The target is an extracellular solute-binding protein (Family 3) from Saccharopolyspora.

Target sequence: MRIRALVALVSVAAVLSGCGQDAPPGSNALPPPNLPAPTTPAPSSPAPSVGDSVELDTSPTIERIKQRRQLLVGVRVDAPQFVTRDPAGEYQGFDVEIARDLAKRIGLAPTQVQYRRLPSTLLLDAVASGNVDVLLGGTADSPQLAAVGPYVVTDSKRYVLIKSDDKKLAEQLQQMLDAAVADGSWQRAYDATLRPAGINARPH

Starting minibinder: MSEEEKARLRREYEKAMRDGEEALEFLRREYEEDLRAGEADPETARFQYEDEAQIIRNQLAMKEADLKRRLAA

Here is the predicted structure of the unmutated complex.
């Protein structure tokens, strides 16, 4: 019932065969909503270090997240120490705690996070196409994506992967991850998940 | 596009197809196990399964369309 509201958006027509067609193409969406931008063209500043208030949410990905009111997170099924799903359909784990923290910093509730379990051959493409906003548990060697982080280091480093052309998102995610370390949110996520499992980890 | 590059794209698609079919089978089995465990509301479990399965099918369809487009270039 609660989820049926999302399904109602499917009233846009296309139909159906077995293939192709389920694209959720906000055909009436306003991709670039920031129209009143009398940008003074003046000097392209060398973008000083991030101001303390991240008031510029002009990342295309963040705009889609806010319009959709949902954060779409790709997660790995081959790393049960970081993310699991129980028989009731609830997700748990360190990556889930991180995803909820990122959602909060974007202005969403924890219940507004949607997880996507895709094989790696499809998951990287889903990030690249924007059908998932971020991927948790990536490596820095993905050639078509940008890596932010690491956000957790065990015997290996794990990164947030995003579309390679959204530099504003990369900056904002790095700020959010740094803030999570600084304000104790990272430590609480660790203490609730990885530490009880006997896994040593660092945020860097 | 070279024949070597076309062959690489076809192998990439074939791997994605195999991985996608394996994921669909995993989701179906997980759904059936969830129903047997009896902890999930059956309507909610079915909706989650159908939603996740449809996302995989959508990604495979996009991969196929991309392959056709790139081979035609």
């Amino acid at each position: 019932m609660r989820i049926r509201a999302l399904v109602a958006l499917v009233s846009v027509a296309a139909v159906l065969s077995g293939c192709g067609q389920d694209a959720p193409p906000g055909s009436n969406a306003l991709p670039p909503p920031n129209l009143p931008a009398p940008t003074t063209p003046a000097p392209s500043s060398p973008a000083p270090s991030v101001g303390d208030s991240v008031e510029l949410d002009t990342s295309p990905t963040i705009e889609r997240i806010k319009q959709r009111r949902q954060l779409l997170v790709g997660v790995r099924v081959d790393a049960p120490q970081f993310v699991t799903r129980d028989p009731a359909g609830e997700y748990q784990g360190f990556d889930v705690e991180i995803a909820r923290d990122l959602a909060k910093r974007i202005g969403l509730a924890p219940t507004q996070v949607q997880y996507r379990r895709l094989p790696s051959t499809l998951l990287l493409d889903a990030v690249a196409s924007g059908n998932v906003d971020v991927l948790l548990g990536g490596t820095a060697d993905s050639p078509q994506l940008a890596a932010v982080g690491p956000y957790v280091v065990t015997d290996s480093k794990r990164y947030v992967l995003i579309k390679s052309d959204d530099k504003k998102l990369a900056e904002q995610l790095q700020q959010m991850l740094d803030a999570a370390v600084a304000d104790g949110s990272w430590q609480r996520a660790y203490d609730a998940t990885l530490r009880p499992a006997g896994i040593n980890a660092r945020p860097h | 596009m070279s024949e070597e590059e076309k062959a690489r794209l076809r192998r990439e698609y074939e791997k994605a197809m195999r991985d996608g079919e394996e994921a669909l089978e995993f989701l179906r089995r997980e759904y059936e196990e969830d129903l047997r465990a009896g902890e999930a509301d059956p309507e909610t479990a079915r909706f989650q399964y159908e939603d996740e399965a449809q996302i995989i099918r959508n990604q495979l369809a996009m991969k196929e369309a991309d392959l056709k487009r790139r081979l035609a270039a």

All structures and binding outcomes described here were computed rather than measured.

Carrying D to W at position 19, the binder matched the starting design in predicted binding. In helix 1, D19 had touched target P119 and hydrogen-bonded to T121. The tryptophan, in a different pose, lay against target L118, L122, D125, A126 and N131 and bonded to the L122 backbone, perhaps offsetting the lost contacts. The starting design remained the template, meaning the best design so far, which only an improved variant replaced.

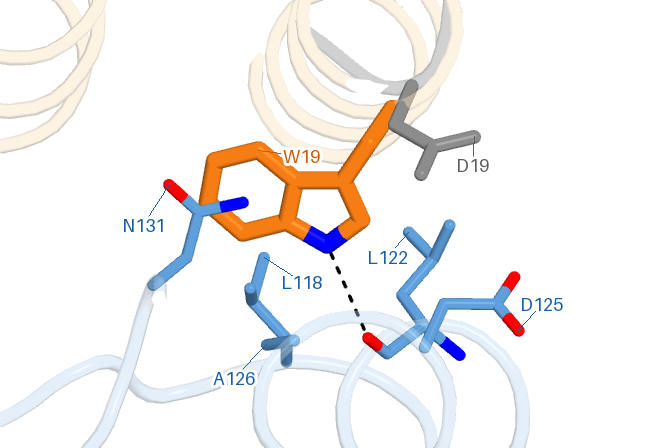
D to W at position 19 (old side chain gray, new orange), with target L118, L122, D125, A126 and N131 (blue) and the old binder laid onto the new pose. Here and below, any dashes link polar atoms that lie close in one sampled model; the text counts only contacts that most of the models share.

With L to H at position 60 in place, predicted binding fell. Both side chains reached from helix 2 to target L122, but polar histidine was probably a poorer partner for that leucine. The pose shifted, and binder E52 gained a salt bridge to target R85.

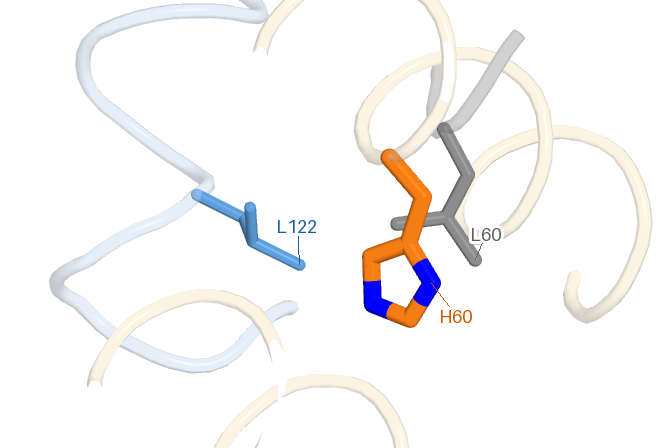
L to H at position 60, with target L122.

Predicted affinity following A to Q at position 61 turned out unchanged. Neither side chain at this helix 2 site kept steady contact with the target, so the added amide apparently had little to offer.

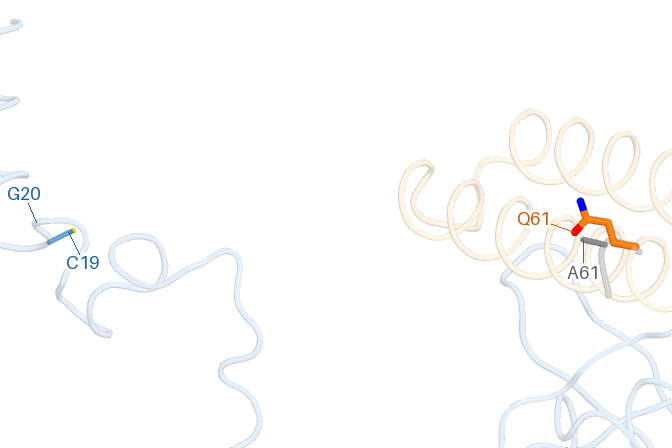
A to Q at position 61, with target C19 and G20.

The effect of Q to R at position 54 was neutral for modelled binding. Although the pose moved, this helix 2 residue had no lasting target partner before or after acquiring its charge.

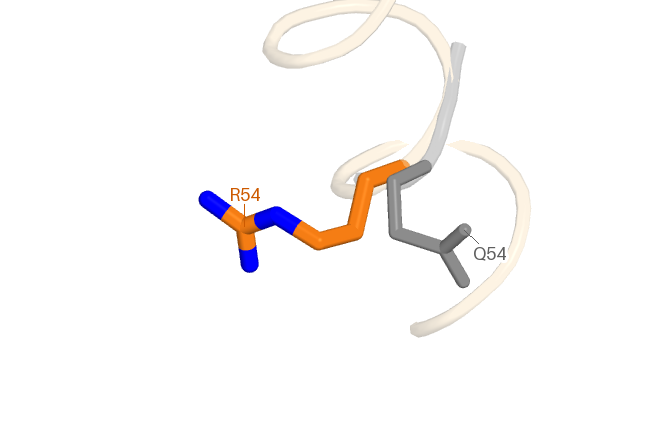
Q to R at position 54, with the old binder laid onto the new pose and no target residue close enough to draw.

The variant with L to M at position 60 was predicted to bind better and became the template. Methionine only grazed target L122, though its flexible, nonpolar chain may have suited the shifted pose. Binder E52 gained a salt bridge to target R85, but the histidine variant had done the same, so that bridge alone could not explain the improvement.

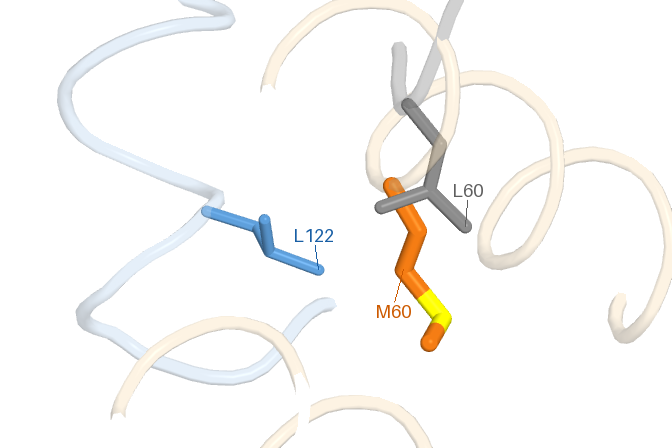
L to M at position 60, with target L122.

Once A to F at position 37, E to D at position 52 and Q to I at position 59 were made, the predicted interaction was preserved. F37, in helix 1, found no steady partner. In helix 2, the shorter D52 kept the salt bridge to target R117 but lost R85 and Y91. I59 lay against target L122, D125 and A126 without glutamine's hydrogen bond to N131. New packing of binder M62 against target S129 may have compensated.

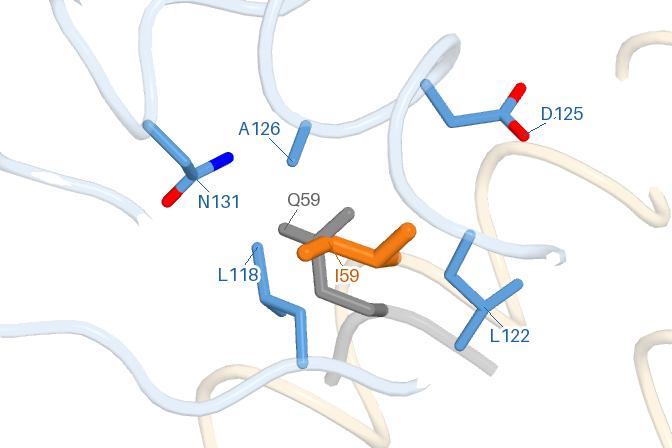
Q to I at position 59, with target L118, L122, D125, A126 and N131.

Carrying K to H at position 63, the binder formed a stronger predicted interaction than the template and replaced it. This helix 2 residue exchanged a salt bridge with target D125 for a hydrogen bond, and the pose shifted. That exchange did not by itself explain the gain.

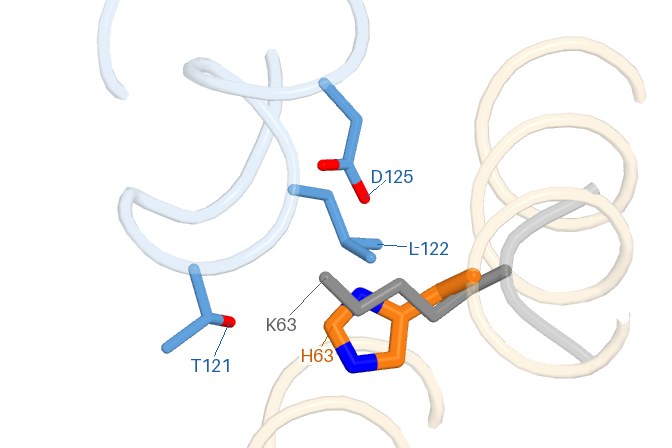
K to H at position 63, with target T121, L122 and D125.

With A to Y at position 16, G to F at position 20 and I to Q at position 56 in place, computed binding fell. In helix 1, Y16 hydrogen-bonded to target D125 and the T121 backbone, while F20 met L122. In helix 2, Q56 traded packing against target L118 for a bond to the R117 backbone. The new rings may have forced the accompanying shift in pose, but no edit was tested alone.

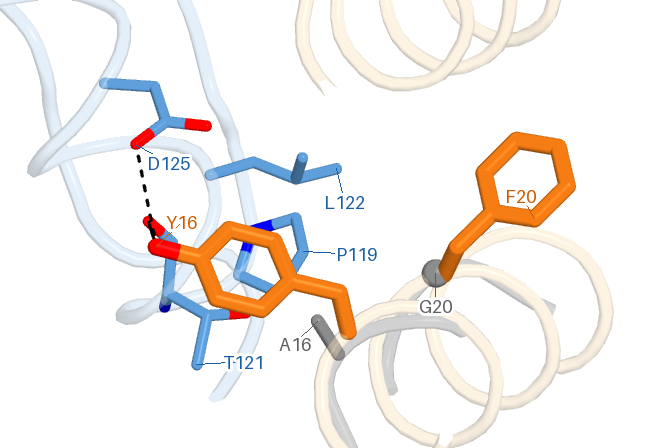
A to Y at position 16 and G to F at position 20, with target P119, T121, L122 and D125.

Predicted affinity following D to A at position 34, A to I at position 40 and H to K at position 63 turned out unchanged. Helix 1 lost its salt bridges from positions 30 and 34 to target R85. In the shifted pose, loop residue I40 met target P87, K63 paired with target D125, binder L27 reached target V77, and binder Q48 bonded to the target backbone at D86 and P87. Gains and losses seemingly balanced.

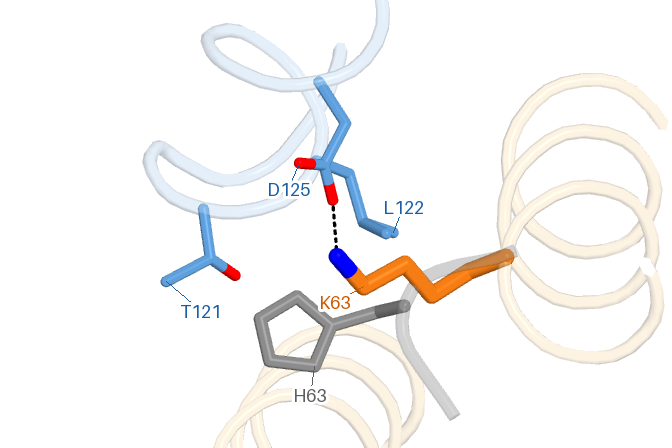
H to K at position 63, with target T121, L122 and D125.

The combined effect of T to N at position 44, E to S at position 52 and M to Q at position 60 was strongly unfavorable for predicted binding. These helix 2 edits left no reliable pose. In the template, T44 had no steady partner, M60 brushed target L122, and E52 engaged target R85, R117 and Y91. Removing that acid was a plausible cause, though not an isolated one.

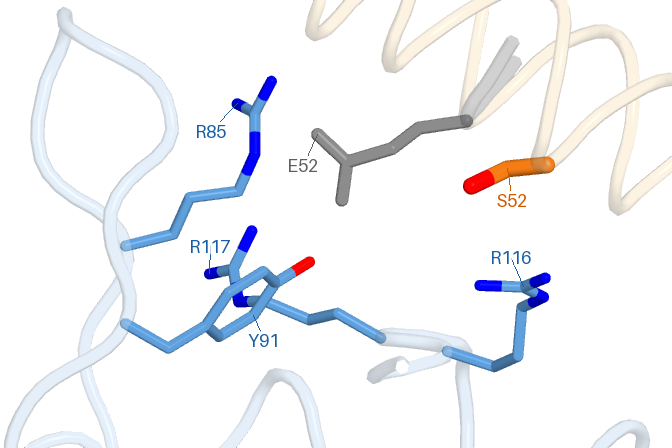
E to S at position 52, with target R85, Y91, R116 and R117.

The variant with A to L at position 40, I to F at position 55 and H to K at position 63 was predicted to bind better and became the template. In helix 2, I55 had packed against target R116, whereas the broader ring also covered L118 and N131. L40 met target A88, and K63 regained its salt bridge to target D125. The pose shifted, bringing binder A37 and E39 against target P87 while breaking some contacts, including binder E52's bridge to target R85. Wider packing may have helped, but the credit belonged to the set.

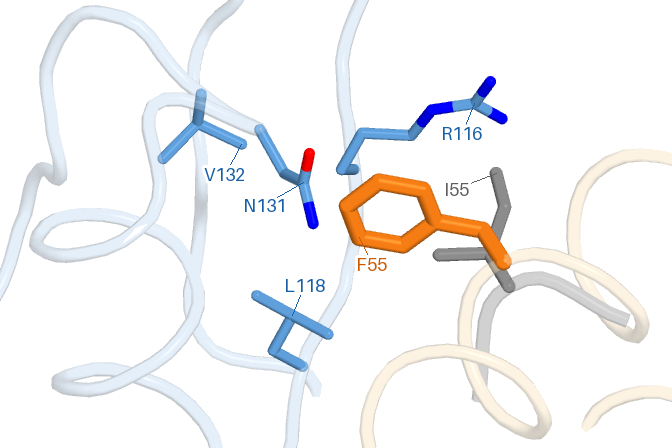
I to F at position 55, with target R116, L118, N131 and V132.

Once L to F at position 40 was made, the modelled interaction remained as strong as the template's. The ring extended the loop's contact from target A88 to G89, but binder A37 lost target P87, suggesting an even trade.

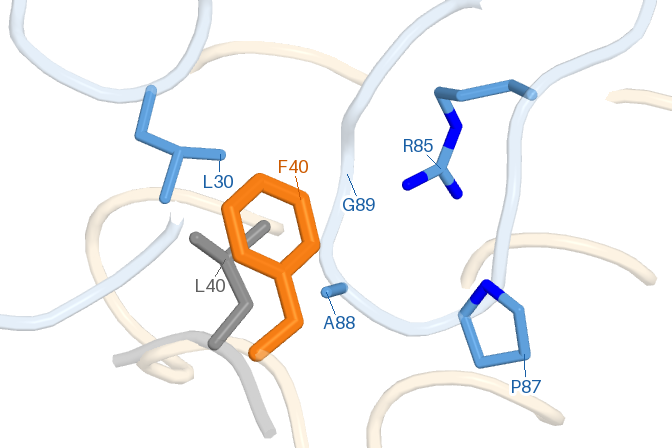
L to F at position 40, with target R85, P87, A88 and G89 and the old binder laid onto the new pose.

Carrying Q to F at position 48, the binder matched the template in predicted binding. This helix 2 residue gave up a hydrogen bond to target R85 for glancing contact with R85 and G89, and binder D19 lost packing against target T121. The glutamine's bond thus appeared dispensable.

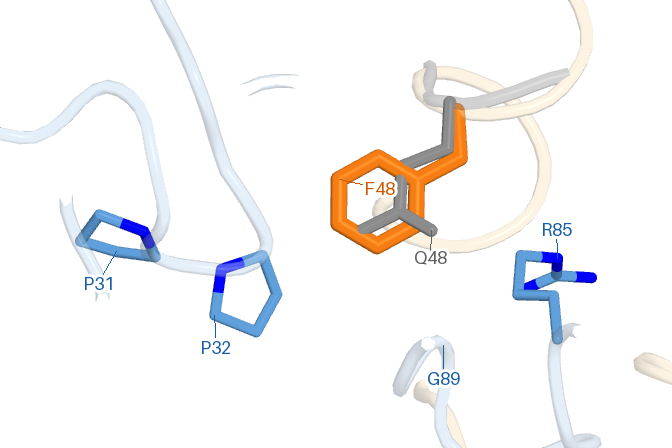
Q to F at position 48, with target P31, P32, R85 and G89 and the old binder laid onto the new pose.

With L to W at position 27, E to D at position 30 and F to A at position 55 in place, predicted binding fell sharply. The binder could not be placed with confidence. Alanine removed the ring that had covered target R116, L118 and N131. In helix 1, aspartate shortened an acid paired with target R85 and R117, and tryptophan added bulk near R117. Any of these could have contributed.

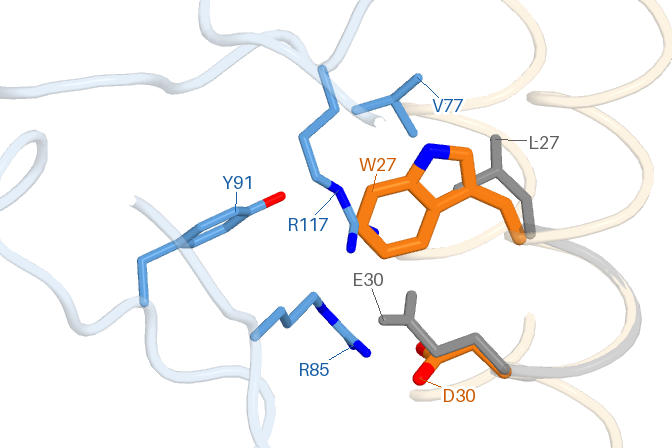
E to D at position 30 and L to W at position 27, laid onto the template's pose, with target V77, R85, Y91 and R117.

Computed affinity following K to R at position 15, E to K at position 52 and F to I at position 55 turned out far lower, again without a trustworthy pose. K15, in helix 1, had rested against target T121, and arginine kept its charge. Isoleucine at 55 had served in earlier templates. The likeliest cause was therefore the charge reversal at 52, which had paired with target R117.

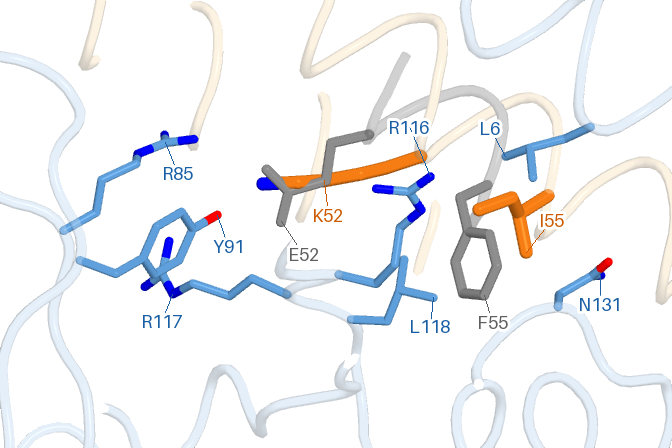
F to I at position 55 and E to K at position 52, with target R85, Y91, R116, R117, L118 and N131.

The effect of L to R at position 27, E to F at position 30 and E to M at position 39 was unfavorable for predicted binding. R27 brought a like charge near target R85, F30 forfeited the salt bridges to target R85 and R117, and binder E52 also lost R117. In the loop, M39 retained target P87 but not A88. Poorer charge matching probably contributed.

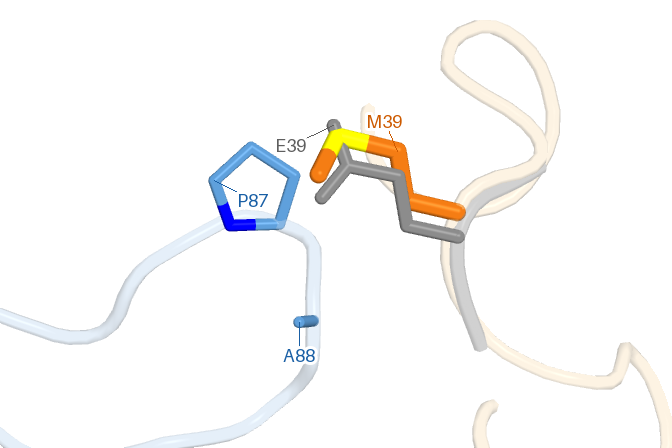
E to M at position 39, with target P87 and A88.

The variant with D to V at position 19 was predicted to bind worse. In a shifted pose, valine still touched target T121 but lost the hydrogen bond to it and the contact with P119. Unlike tryptophan, it was presumably too small to reach replacement partners.

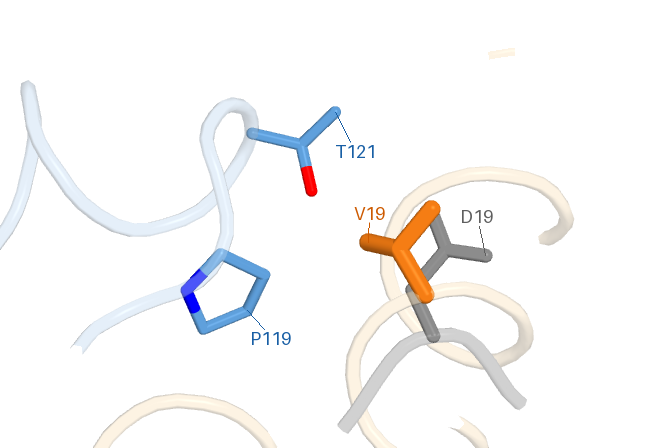
D to V at position 19, with target P119 and T121.

Once A to M at position 23, E to M at position 39 and I to W at position 56 were made, the predicted interaction was severely undermined. In helix 1, M23 met target V77 and R117 instead of P119. W56 covered target L118, P119 and L122 and bonded to the R117 backbone, while M39 kept target P87 and A88. The added bulk may have pried the surfaces apart, since the pose shifted and binder F26, A37 and Q59 lost target V77, P87 and L122, respectively.

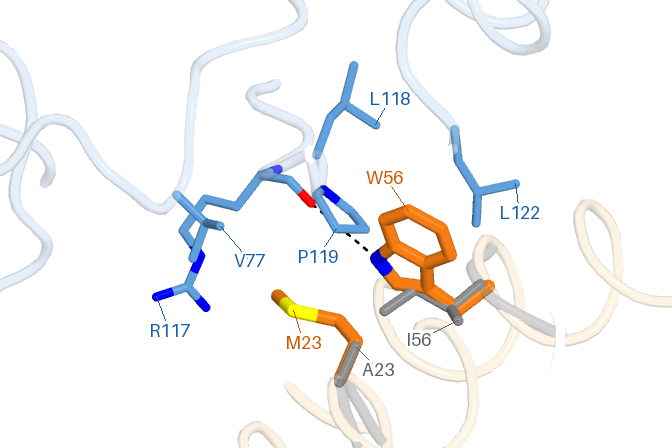
I to W at position 56 and A to M at position 23, with target V77, R117, L118, P119 and L122 and the old binder laid onto the new pose.

The best design carried A to L at position 40, I to F at position 55 and L to M at position 60, with position 63 back to lysine. Its interface was modelled confidently, and its predicted binding was far better than the starting design's.

Final sequence: MSEEEKARLRREYEKAMRDGEEALEFLRREYEEDLRAGELDPETARFQYEDEAQFIRNQMAMKEADLKRRLAA

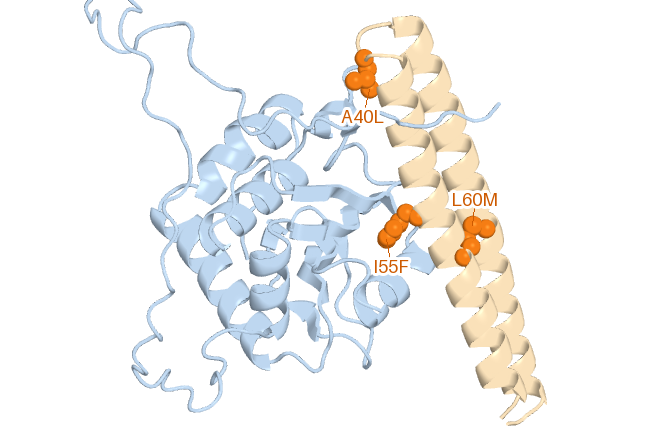
The final complex, with the target pale blue, the binder pale orange and side chains that differ from the start as orange spheres.

The predictions favored a binder that met the target's arginines with acids: E30 and D34 for target R85, E30 and E52 for target R117, and D51 for target R116. Every variant lacking the acid at 30 or 52 fared worse, although each carried other edits. Elsewhere, binder D19 supplied a hydrogen bond to target T121, and lysine or histidine at 63 engaged target D125.

For packing, the predictions favored methionine at 60 and, as part of one set, an aromatic ring at 55 over target R116, L118 and N131 with leucine at 40 against target A88. Single edits at 48, 54 and 61 made little difference. The predictions disfavored valine at 19, histidine at 60, and combinations that placed positive charge near the target's arginines or crowded its P119 and L122 with large side chains at binder positions 16, 20, 23 and 56, even when those side chains made new contacts.